The target is the molybdopterin synthase sulfur carrier subunit from the Bacteroidota/Chlorobiota group.

Target sequence: MMVTVRLPGSLRSFAGNKSECSMDGATVDEVLQNLTKQYAGLRFQLYAESGELRRFVNIFVNKDDIRGLHAGHTNVRTGDVISIIPSIAGG

Starting antibody Fv, with heavy (HC) and light (LC) chains each numbered sequentially: VH: EVQLQQSGAELVKPGASVKLSCTASGFTSTDYVLHWVKQRPEQGLEWIGRINTLLGVVKYDPKFQGKATITADTSSNSAYLQLSSLTSEDTAVYYCSRKEIFSSDEYWGQGTLVTVSA VL: DIQMTQSPSSLSASLGGKVTITCKASQDISIHLAWYQHKPGKGPRLLIHYAKILQPGIPSRFSGSGSGRDYSFSISNLEPEDIATYYCLQSYDLRTFGGGTKLEIK

Folding the sequences together gives this model.
Amino acid sequence: MMVTVRLPGSLRSFAGNKSECSMDGATVDEVLQNLTKQYAGLRFQLYAESGELRRFVNIFVNKDDIRGLHAGHTNVRTGDVISIIPSIAGG
Amino acid sequence: EVQLQQSGAELVKPGASVKLSCTASGFTSTDYVLHWVKQRPEQGLEWIGRINTLLGVVKYDPKFQGKATITADTSSNSAYLQLSSLTSEDTAVYYCSRKEIFSSDEYWGQGTLVTVSA
Amino acid sequence: DIQMTQSPSSLSASLGGKVTITCKASQDISIHLAWYQHKPGKGPRLLIHYAKILQPGIPSRFSGSGSGRDYSFSISNLEPEDIATYYCLQSYDLRTFGGGTKLEIK
Repeated sequence: MMVTVRLPGSLRSFAGNKSECSMDGATVDEVLQNLTKQYAGLRFQLYAESGELRRFVNIFVNKDDIRGLHAGHTNVRTGDVISIIPSIAGG
Repeated sequence: EVQLQQSGAELVKPGASVKLSCTASGFTSTDYVLHWVKQRPEQGLEWIGRINTLLGVVKYDPKFQGKATITADTSSNSAYLQLSSLTSEDTAVYYCSRKEIFSSDEYWGQGTLVTVSA
Repeated sequence: DIQMTQSPSSLSASLGGKVTITCKASQDISIHLAWYQHKPGKGPRLLIHYAKILQPGIPSRFSGSGSGRDYSFSISNLEPEDIATYYCLQSYDLRTFGGGTKLEIK
């Protein structure tokens, strides 16, 4: 499945200054794995030393937060948009 | 198909050390987090610690600092748990668990019985 | 240190029935809560992560809910294969298992 990954301004420097990337994958996990394989600097921006996504990193498939779906196992289809959105600190 | 194979049962004397192994097969990545978990007879599960093989970082539950040492050898697809200064409280089944860093997949070994007896 | 209080420690229920197990954390763990099934002679089996998300291949008769400090796990339509000990696990800061719940089917 070919999906669009949208990057927030704070992460674009780790991905060749792109606001969007096309990535292959059948699940969110696979897409993020492929994204961080191509842009190694994103690994440490997205994942904590525990191996989990950082708490302040939210992942959406289209309009839906994956933590309300199936997390990394969430299926994706060609034409879906995965958005990486940092949480607002304040809490 | 993926598997975690743990080393065989150990019968050891108090005061000795033991080193348990957990060997992976069928995995394509060397970037994972491997956990060790303890279960004493008739007791619940206790988390011992983890090693992140990508970062080389090891974390322990404070109860096991000084008791447990977790290492990994990615060239042999193996992780290890060393237990030192064994006492009867170390008699337990020890499990390894592997989570791929860029995945929600989790795998468990079959457990290794360690019996500490005078 | 985050502590997990799991209740009850044991349950007896009938086939086809429903049981509910609870875990309370000593602090807010923001849905970083998993549920495991453990049978003697086998490694634990992850059933649910992020409080309510079923792992692939886990039947929908298993369910989880909760937020903050308070979490619940239920098994509906109980089957003989459900005889096991069940544990919650927090992963917010390090990892801590609950004390476990032994389930018997009468």

All structures here, and all gains or losses in binding, are computed rather than measured.

Step 1. What does LC His32→Tyr/Ser91→His do to the starting design?

Result: Predicted affinity rises, and this becomes the baseline. LC Ser91, in CDR-L3, has no lasting contact with the target, whereas the larger histidine reaches target Glu52, lies against it and forms a hydrogen bond. In CDR-L1, LC Tyr32 rests on target Arg55 as the histidine did, and elsewhere HC Leu54 picks up target Arg43. The new hydrogen bond is a plausible source of the gain, though neither change is tested alone.

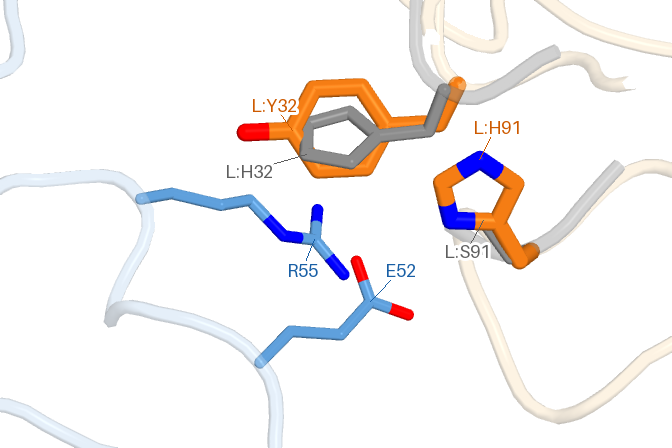
LC His32→Tyr/Ser91→His with target Glu52 and Arg55, showing old side chains in gray, new ones in orange and target residues in blue. These views use one predicted model apiece and draw its polar contacts as dashes; only those that persist from model to model count as bonds in the text.

Step 2. How does HC Asp31→Asn/LC Tyr92→Ile fare?

Result: It ranks worse and is dropped. HC Asp31, in CDR-H1, forms a salt bridge with target Arg43, which the neutral asparagine hardly reaches. LC Ile92 still lies against target Arg55 but lacks the backbone hydrogen bond made by the tyrosine. Target Glu49 also switches its salt bridge from HC Arg50 to HC Lys59. A new hydrogen bond from LC Tyr50 to target Glu52 apparently does not offset the losses.

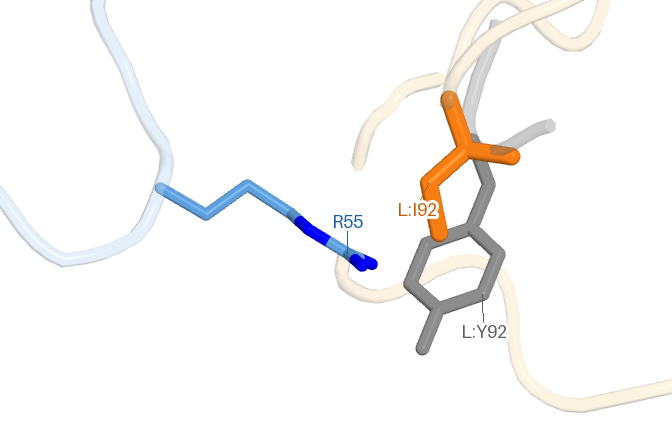
LC Tyr92→Ile beside target Arg55.

Step 3. What follows from HC Lys99→Val/LC Ile53→Asn?

Result: Predicted affinity falls steeply, so the baseline stays. HC Lys99, in CDR-H3, hydrogen bonds to the backbone of target Gly51, which a valine side chain cannot do. LC Ile53, in CDR-L2, sits against target Arg67 and His70, while asparagine finds no stable partner. The binder shifts on the target, and HC Ser104 loses its hold on target Asp29 and His73.

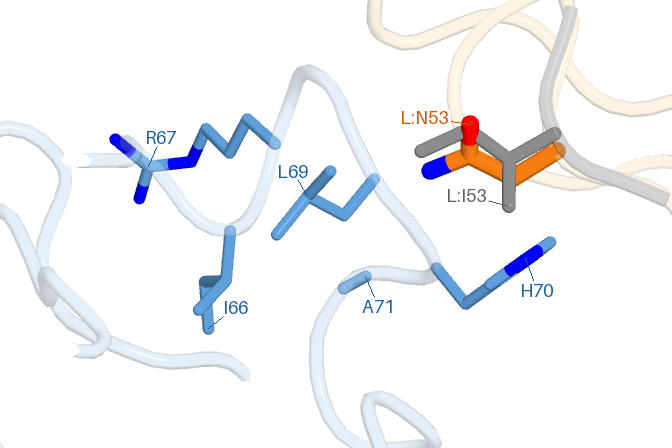
LC Ile53→Asn near target Arg67, His70 and Ala71.

Step 4. What is the effect of HC Arg50→Tyr/HC Leu55→Ile/LC Tyr32→Gln?

Result: The set is predicted to be harmful and is not kept. In CDR-H2, HC Tyr50 touches target Glu49 and Ser50 but has no charge to replace the arginine's salt bridge. HC Ile55 keeps the leucine's contacts, while LC Gln32 only grazes target Arg55, where an aromatic ring had offered a broad face. The bond from HC Lys99 to target Gly51 also disappears.

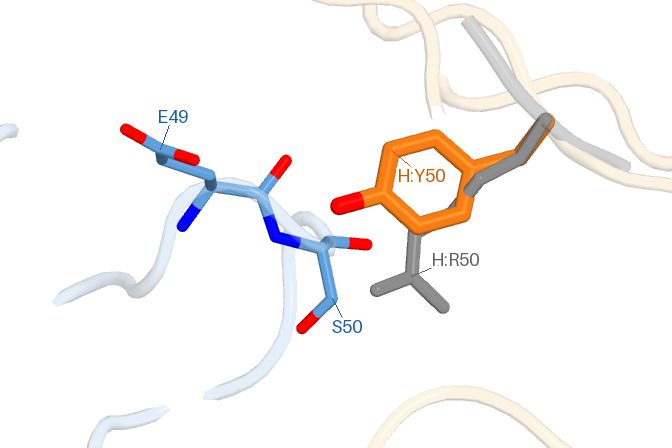
HC Arg50→Tyr with target Glu49 and Ser50.

Step 5. Where does HC Arg50→Gln/Phe102→Leu rank?

Result: Worse than the baseline, which stands. HC Gln50 gives up the salt bridge to target Glu49, although HC Lys59 takes it over. In CDR-H3, HC Phe102 spans target Gln33, Thr36, Arg43 and Tyr47. Leucine lies against target Tyr47 and Leu53 instead, with backbone hydrogen bonds to target Gln33 and Gly51. The ring's wider coverage may be worth more than those bonds, but its share of the outcome cannot be separated out.

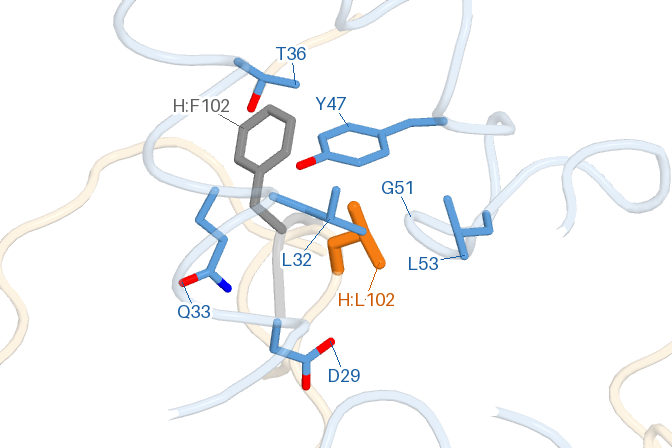
HC Phe102→Leu among target Gln33, Thr36, Tyr47, Gly51 and Leu53.

Step 6. What happens with HC Arg50→Asn/HC Ser103→Asn/LC Tyr50→Val?

Result: The design ranks far worse and is discarded. In the baseline, HC Arg50 pairs with target Glu49, HC Ser103 brushes target Asp29, and LC Tyr50 leans on target Ala71. The variant cannot be placed reliably on the target, so its contacts are unknown. Shortening both the arginine and the tyrosine may remove too much of the binding surface.

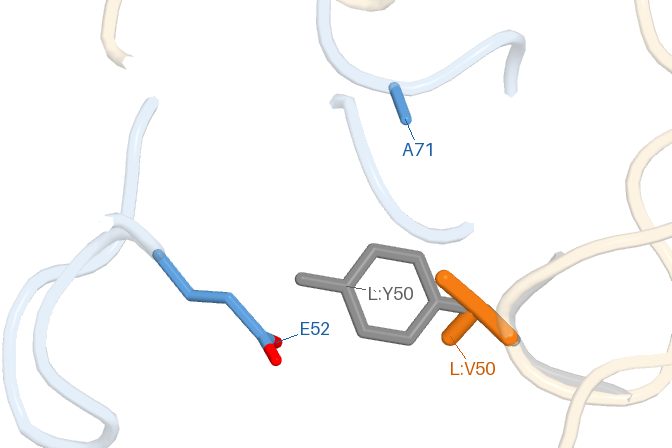
LC Tyr50→Val, overlaid on the baseline pose, with target Glu52 and Ala71.

Step 7. How does the design respond to HC Val33→Lys/Leu55→His/Ser104→Asn?

Result: Predicted affinity drops sharply, and the baseline is retained. HC Val33 lies at the edge of the target's Glu49–Gly51 loop, HC Leu55 meets target Phe44 and Glu49, and HC Ser104 hydrogen bonds to target Asp29 while touching His73. No trustworthy arrangement of the complex emerges after the changes. Crowding by the longer lysine or asparagine is possible, but there are no contacts to confirm it.

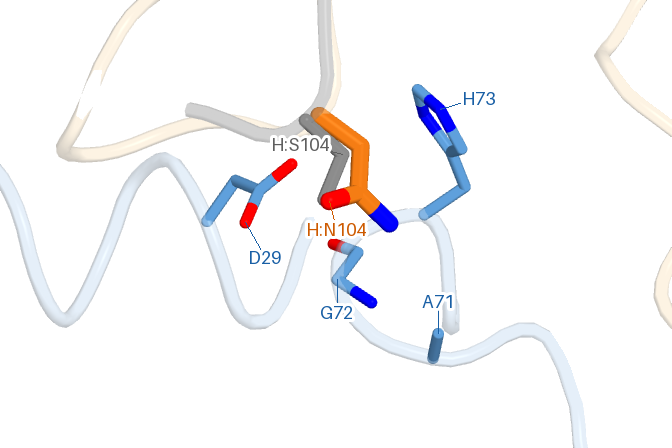
HC Ser104→Asn, overlaid on the baseline pose, near target Asp29, Gly72 and His73.

Step 8. What comes of HC Leu55→Tyr/Ser104→Thr?

Result: This pair ranks better and becomes the baseline. HC Tyr55 keeps the leucine's contacts with target Phe44 and Glu49 and extends to Tyr47 and Ala48. It also hydrogen bonds to target Arg54 and to the backbone of target Phe44 and Tyr47. A ring tipped with a hydroxyl seems well suited to this mix of nonpolar surface and available backbone. HC Thr104 preserves the serine's bonds to target Asp29 and adds one to target His73. Either change may contribute, and the gain comes despite LC Ile53 leaving target Arg67.

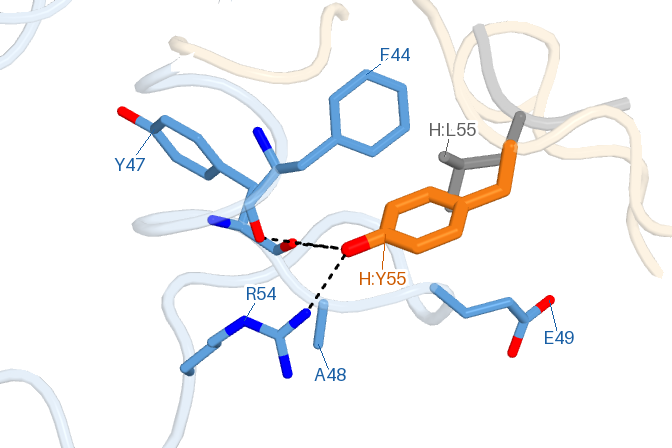
HC Leu55→Tyr with target Phe44, Tyr47, Ala48, Glu49 and Arg54.

Step 9. How does HC Ile101→Leu/HC Thr104→Leu/LC Tyr92→Thr compare?

Result: It ranks worse, and none of it is carried forward. HC Leu101 still touches target Gly51 but no longer Tyr47. HC Leu104 keeps its backbone bond to target Asp29 but, having no hydroxyl, loses the side-chain bonds to target Asp29 and His73. LC Thr92 scarcely meets target Arg55, giving up both the tyrosine's packing and its backbone hydrogen bond.

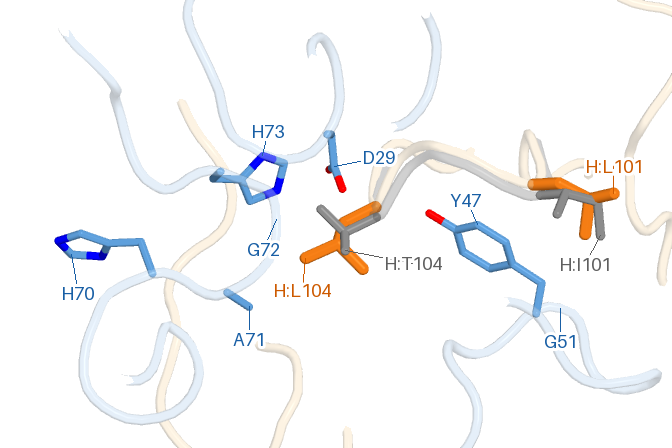
HC Ile101→Leu/Thr104→Leu near target Asp29, Tyr47, Gly51 and His73.

Step 10. What does HC Leu54→Ile/LC Tyr50→Thr do?

Result: Predicted affinity falls, leaving the baseline in place. HC Ile54 contacts target Arg43 and Phe44 just as leucine does. LC Tyr50 hydrogen bonds to target Glu52 and rests on Ala71, whereas the short threonine holds neither. That lost reach is the more visible explanation, although a cost from isoleucine's different branching cannot be excluded.

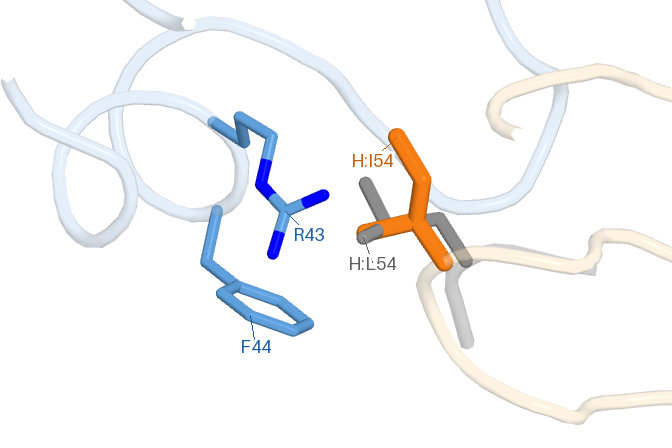
HC Leu54→Ile beside target Arg43 and Phe44.

Step 11. What is predicted for HC Leu54→Arg/Lys99→Asp?

Result: The pair is predicted to be very harmful and is set aside. HC Arg54 still lies on target Phe44 but brings a positive charge close to target Arg43, where repulsion is likely. HC Asp99 loses the lysine's hydrogen bond to the backbone of target Gly51, as valine did in step 3. HC Tyr55 also loses part of its hold on target Phe44 and Tyr47.

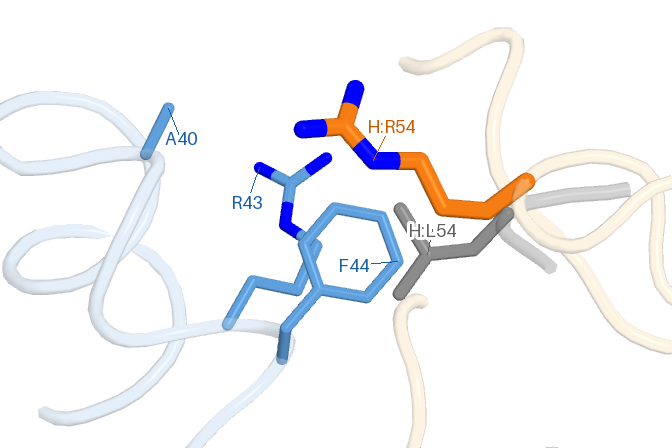
HC Leu54→Arg with target Ala40, Arg43 and Phe44.

Step 12. Where does HC Asp31→Leu/HC Leu34→Val/LC Ile31→Asn lead?

Result: Predicted affinity rises, and all three changes enter the baseline. HC Leu31 replaces the salt bridge to target Arg43 with packing, which arginine's long side chain can also support. HC position 34 and LC position 31 have no lasting target contact before or after. Target Glu49 trades HC Arg50 for HC Lys59 as its salt-bridge partner, and LC Ile53 regains target Arg67. Hydrogen bonds from HC Tyr55 to target Phe44 and from HC Thr104 to target His73 are lost. These mixed shifts do not clearly explain the gain.

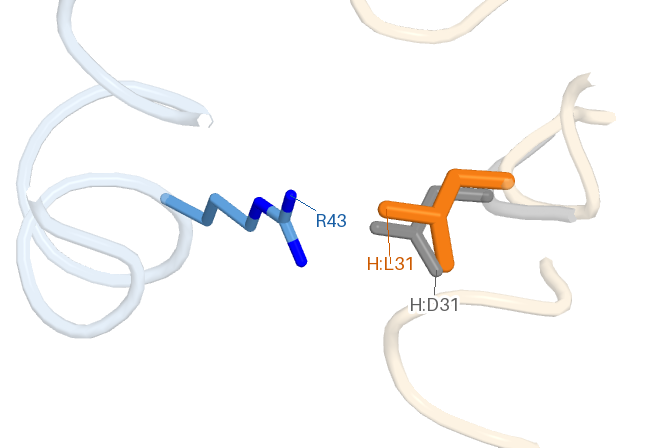
HC Asp31→Leu beside target Arg43.

Step 13. How does HC Leu54→Met/LC Ile53→Gln/LC Pro56→Glu turn out?

Result: The variant ranks worse and is not adopted. HC Met54 stays on target Arg43 and Phe44, and LC Glu56 stays on target His73. LC Gln53 gains a hydrogen bond to the backbone of target Arg67 but lets go of His70. The contacts change too little to give a clear cause, though that lost packing or the loss of proline's rigidity may matter.

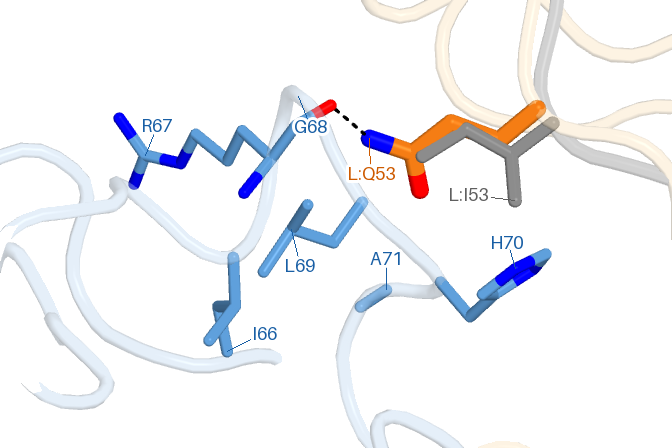
LC Ile53→Gln along target Ile66 to Ala71, including Arg67 and His70.

Step 14. What happens with HC Tyr55→Asn/LC Pro56→Asn?

Result: Predicted affinity falls a long way, and the baseline holds. HC Asn55 only skims target Phe44 and Glu49, losing the tyrosine's broad packing and its hydrogen bonds to target Tyr47 and Arg54. LC Asn56 touches target His73 as proline does. The contacts therefore point to HC position 55, where a polar group without the ring's reach appears insufficient.

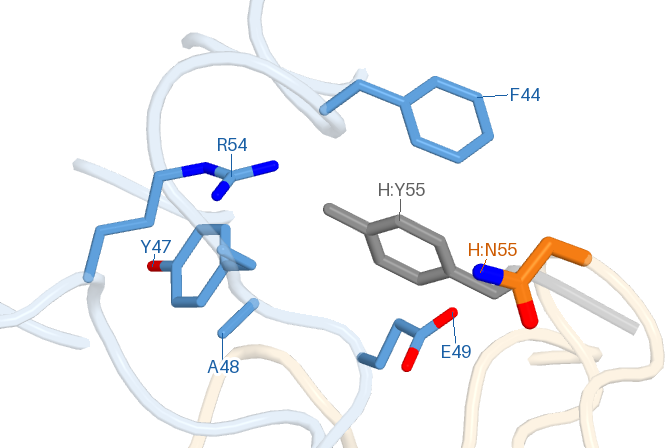
HC Tyr55→Asn with target Phe44, Tyr47, Ala48, Glu49 and Arg54.

Step 15. What is the effect of HC Tyr55→Arg/LC Tyr50→Asp?

Result: It ranks far worse and is dropped. Of the tyrosine's partners, HC Arg55 keeps only target Phe44, and its charge may be unwelcome near target Arg54. LC Tyr50 lies against target Arg67 in this baseline, whereas aspartate merely brushes target Ala71. LC Ile53 also leaves target Arg67, and HC Asp105 loses a hydrogen bond to target His73.

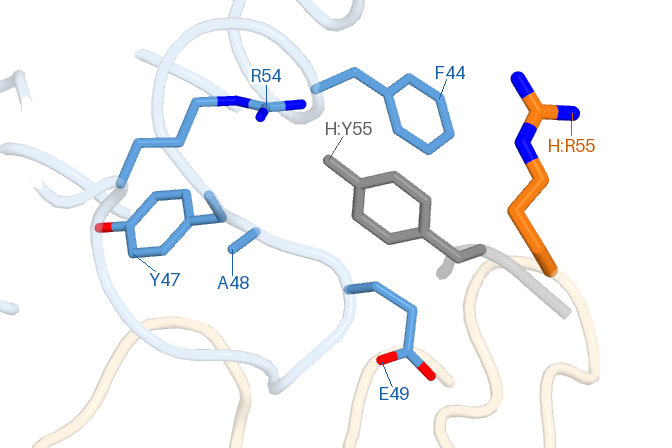
HC Tyr55→Arg among target Phe44, Tyr47, Ala48, Glu49 and Arg54.

Step 16. How does HC Val33→Ser/Leu54→Ile fare?

Result: The pair is predicted to be strongly harmful and is not kept. In the baseline, HC Val33 lightly touches target Ser50 and Gly51, and HC Leu54 covers target Arg43 and Phe44. The variant has no dependable placement, so contacts cannot explain the fall. Because HC Ile54 kept its contacts in step 10, and step 7 also replaced HC Val33 and left the pose uncertain, the valine may help support the binding loops.

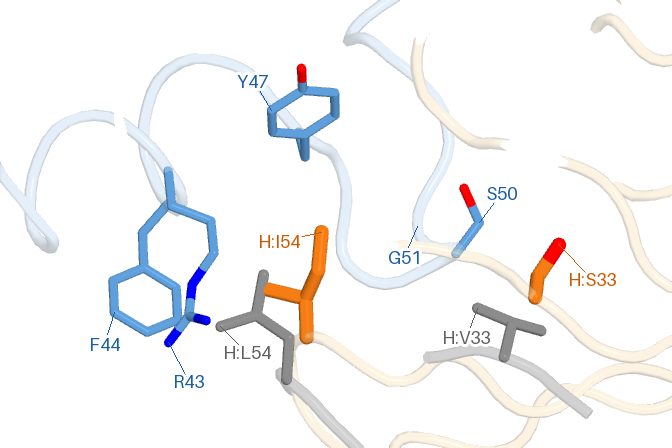
HC Val33→Ser/Leu54→Ile with target Arg43, Phe44, Tyr47, Ser50 and Gly51.

The best design is the baseline from step 12, which ranks far better than the start and has a confidently predicted interface. It carries HC Asp31→Leu/Leu34→Val/Leu55→Tyr/Ser104→Thr and LC Ile31→Asn/His32→Tyr/Ser91→His.

Final sequence: VH: EVQLQQSGAELVKPGASVKLSCTASGFTSTLYVVHWVKQRPEQGLEWIGRINTLYGVVKYDPKFQGKATITADTSSNSAYLQLSSLTSEDTAVYYCSRKEIFSTDEYWGQGTLVTVSA VL: DIQMTQSPSSLSASLGGKVTITCKASQDISNYLAWYQHKPGKGPRLLIHYAKILQPGIPSRFSGSGSGRDYSFSISNLEPEDIATYYCLQHYDLRTFGGGTKLEIK

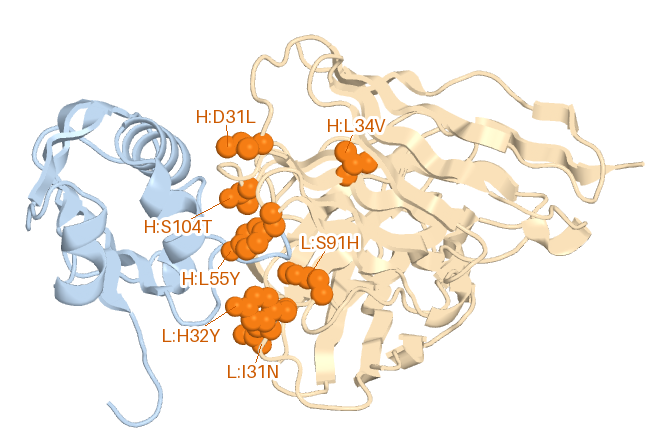
The whole final complex, with the target in pale blue, the binder in pale orange and side chains that differ from the start as orange spheres.

What does this target want from a binder? Every step combines changes, so preferences at single positions are inferences. On the target's stretch from Arg43 to Arg54, the predictions favor tyrosine at HC 55 for both packing and hydrogen bonds, leucine at HC 54 against target Arg43 and Phe44, and HC Ile101 and Phe102 against target Tyr47. Leucine at HC 31 is an acceptable partner for target Arg43. They also favor a positive partner for target Glu49, with HC Arg50 retained even when HC Lys59 fills that role, and lysine at HC 99 to reach the backbone of target Gly51.

Around that center, the predictions favor a small hydroxyl side chain at HC 104 for target Asp29, histidine at LC 91 for target Glu52, and aromatic rings at LC 32 and 92 against target Arg55. LC Tyr50, Ile53 and Pro56 supply packing along target Arg67, His70 and His73.

The predictions argue against a positive charge beside target Arg43, against shortening the interface tyrosines, and against replacing HC Lys99 or HC Val33. They also give no support to trading nonpolar packing at HC 102 or LC 53 for extra hydrogen bonds.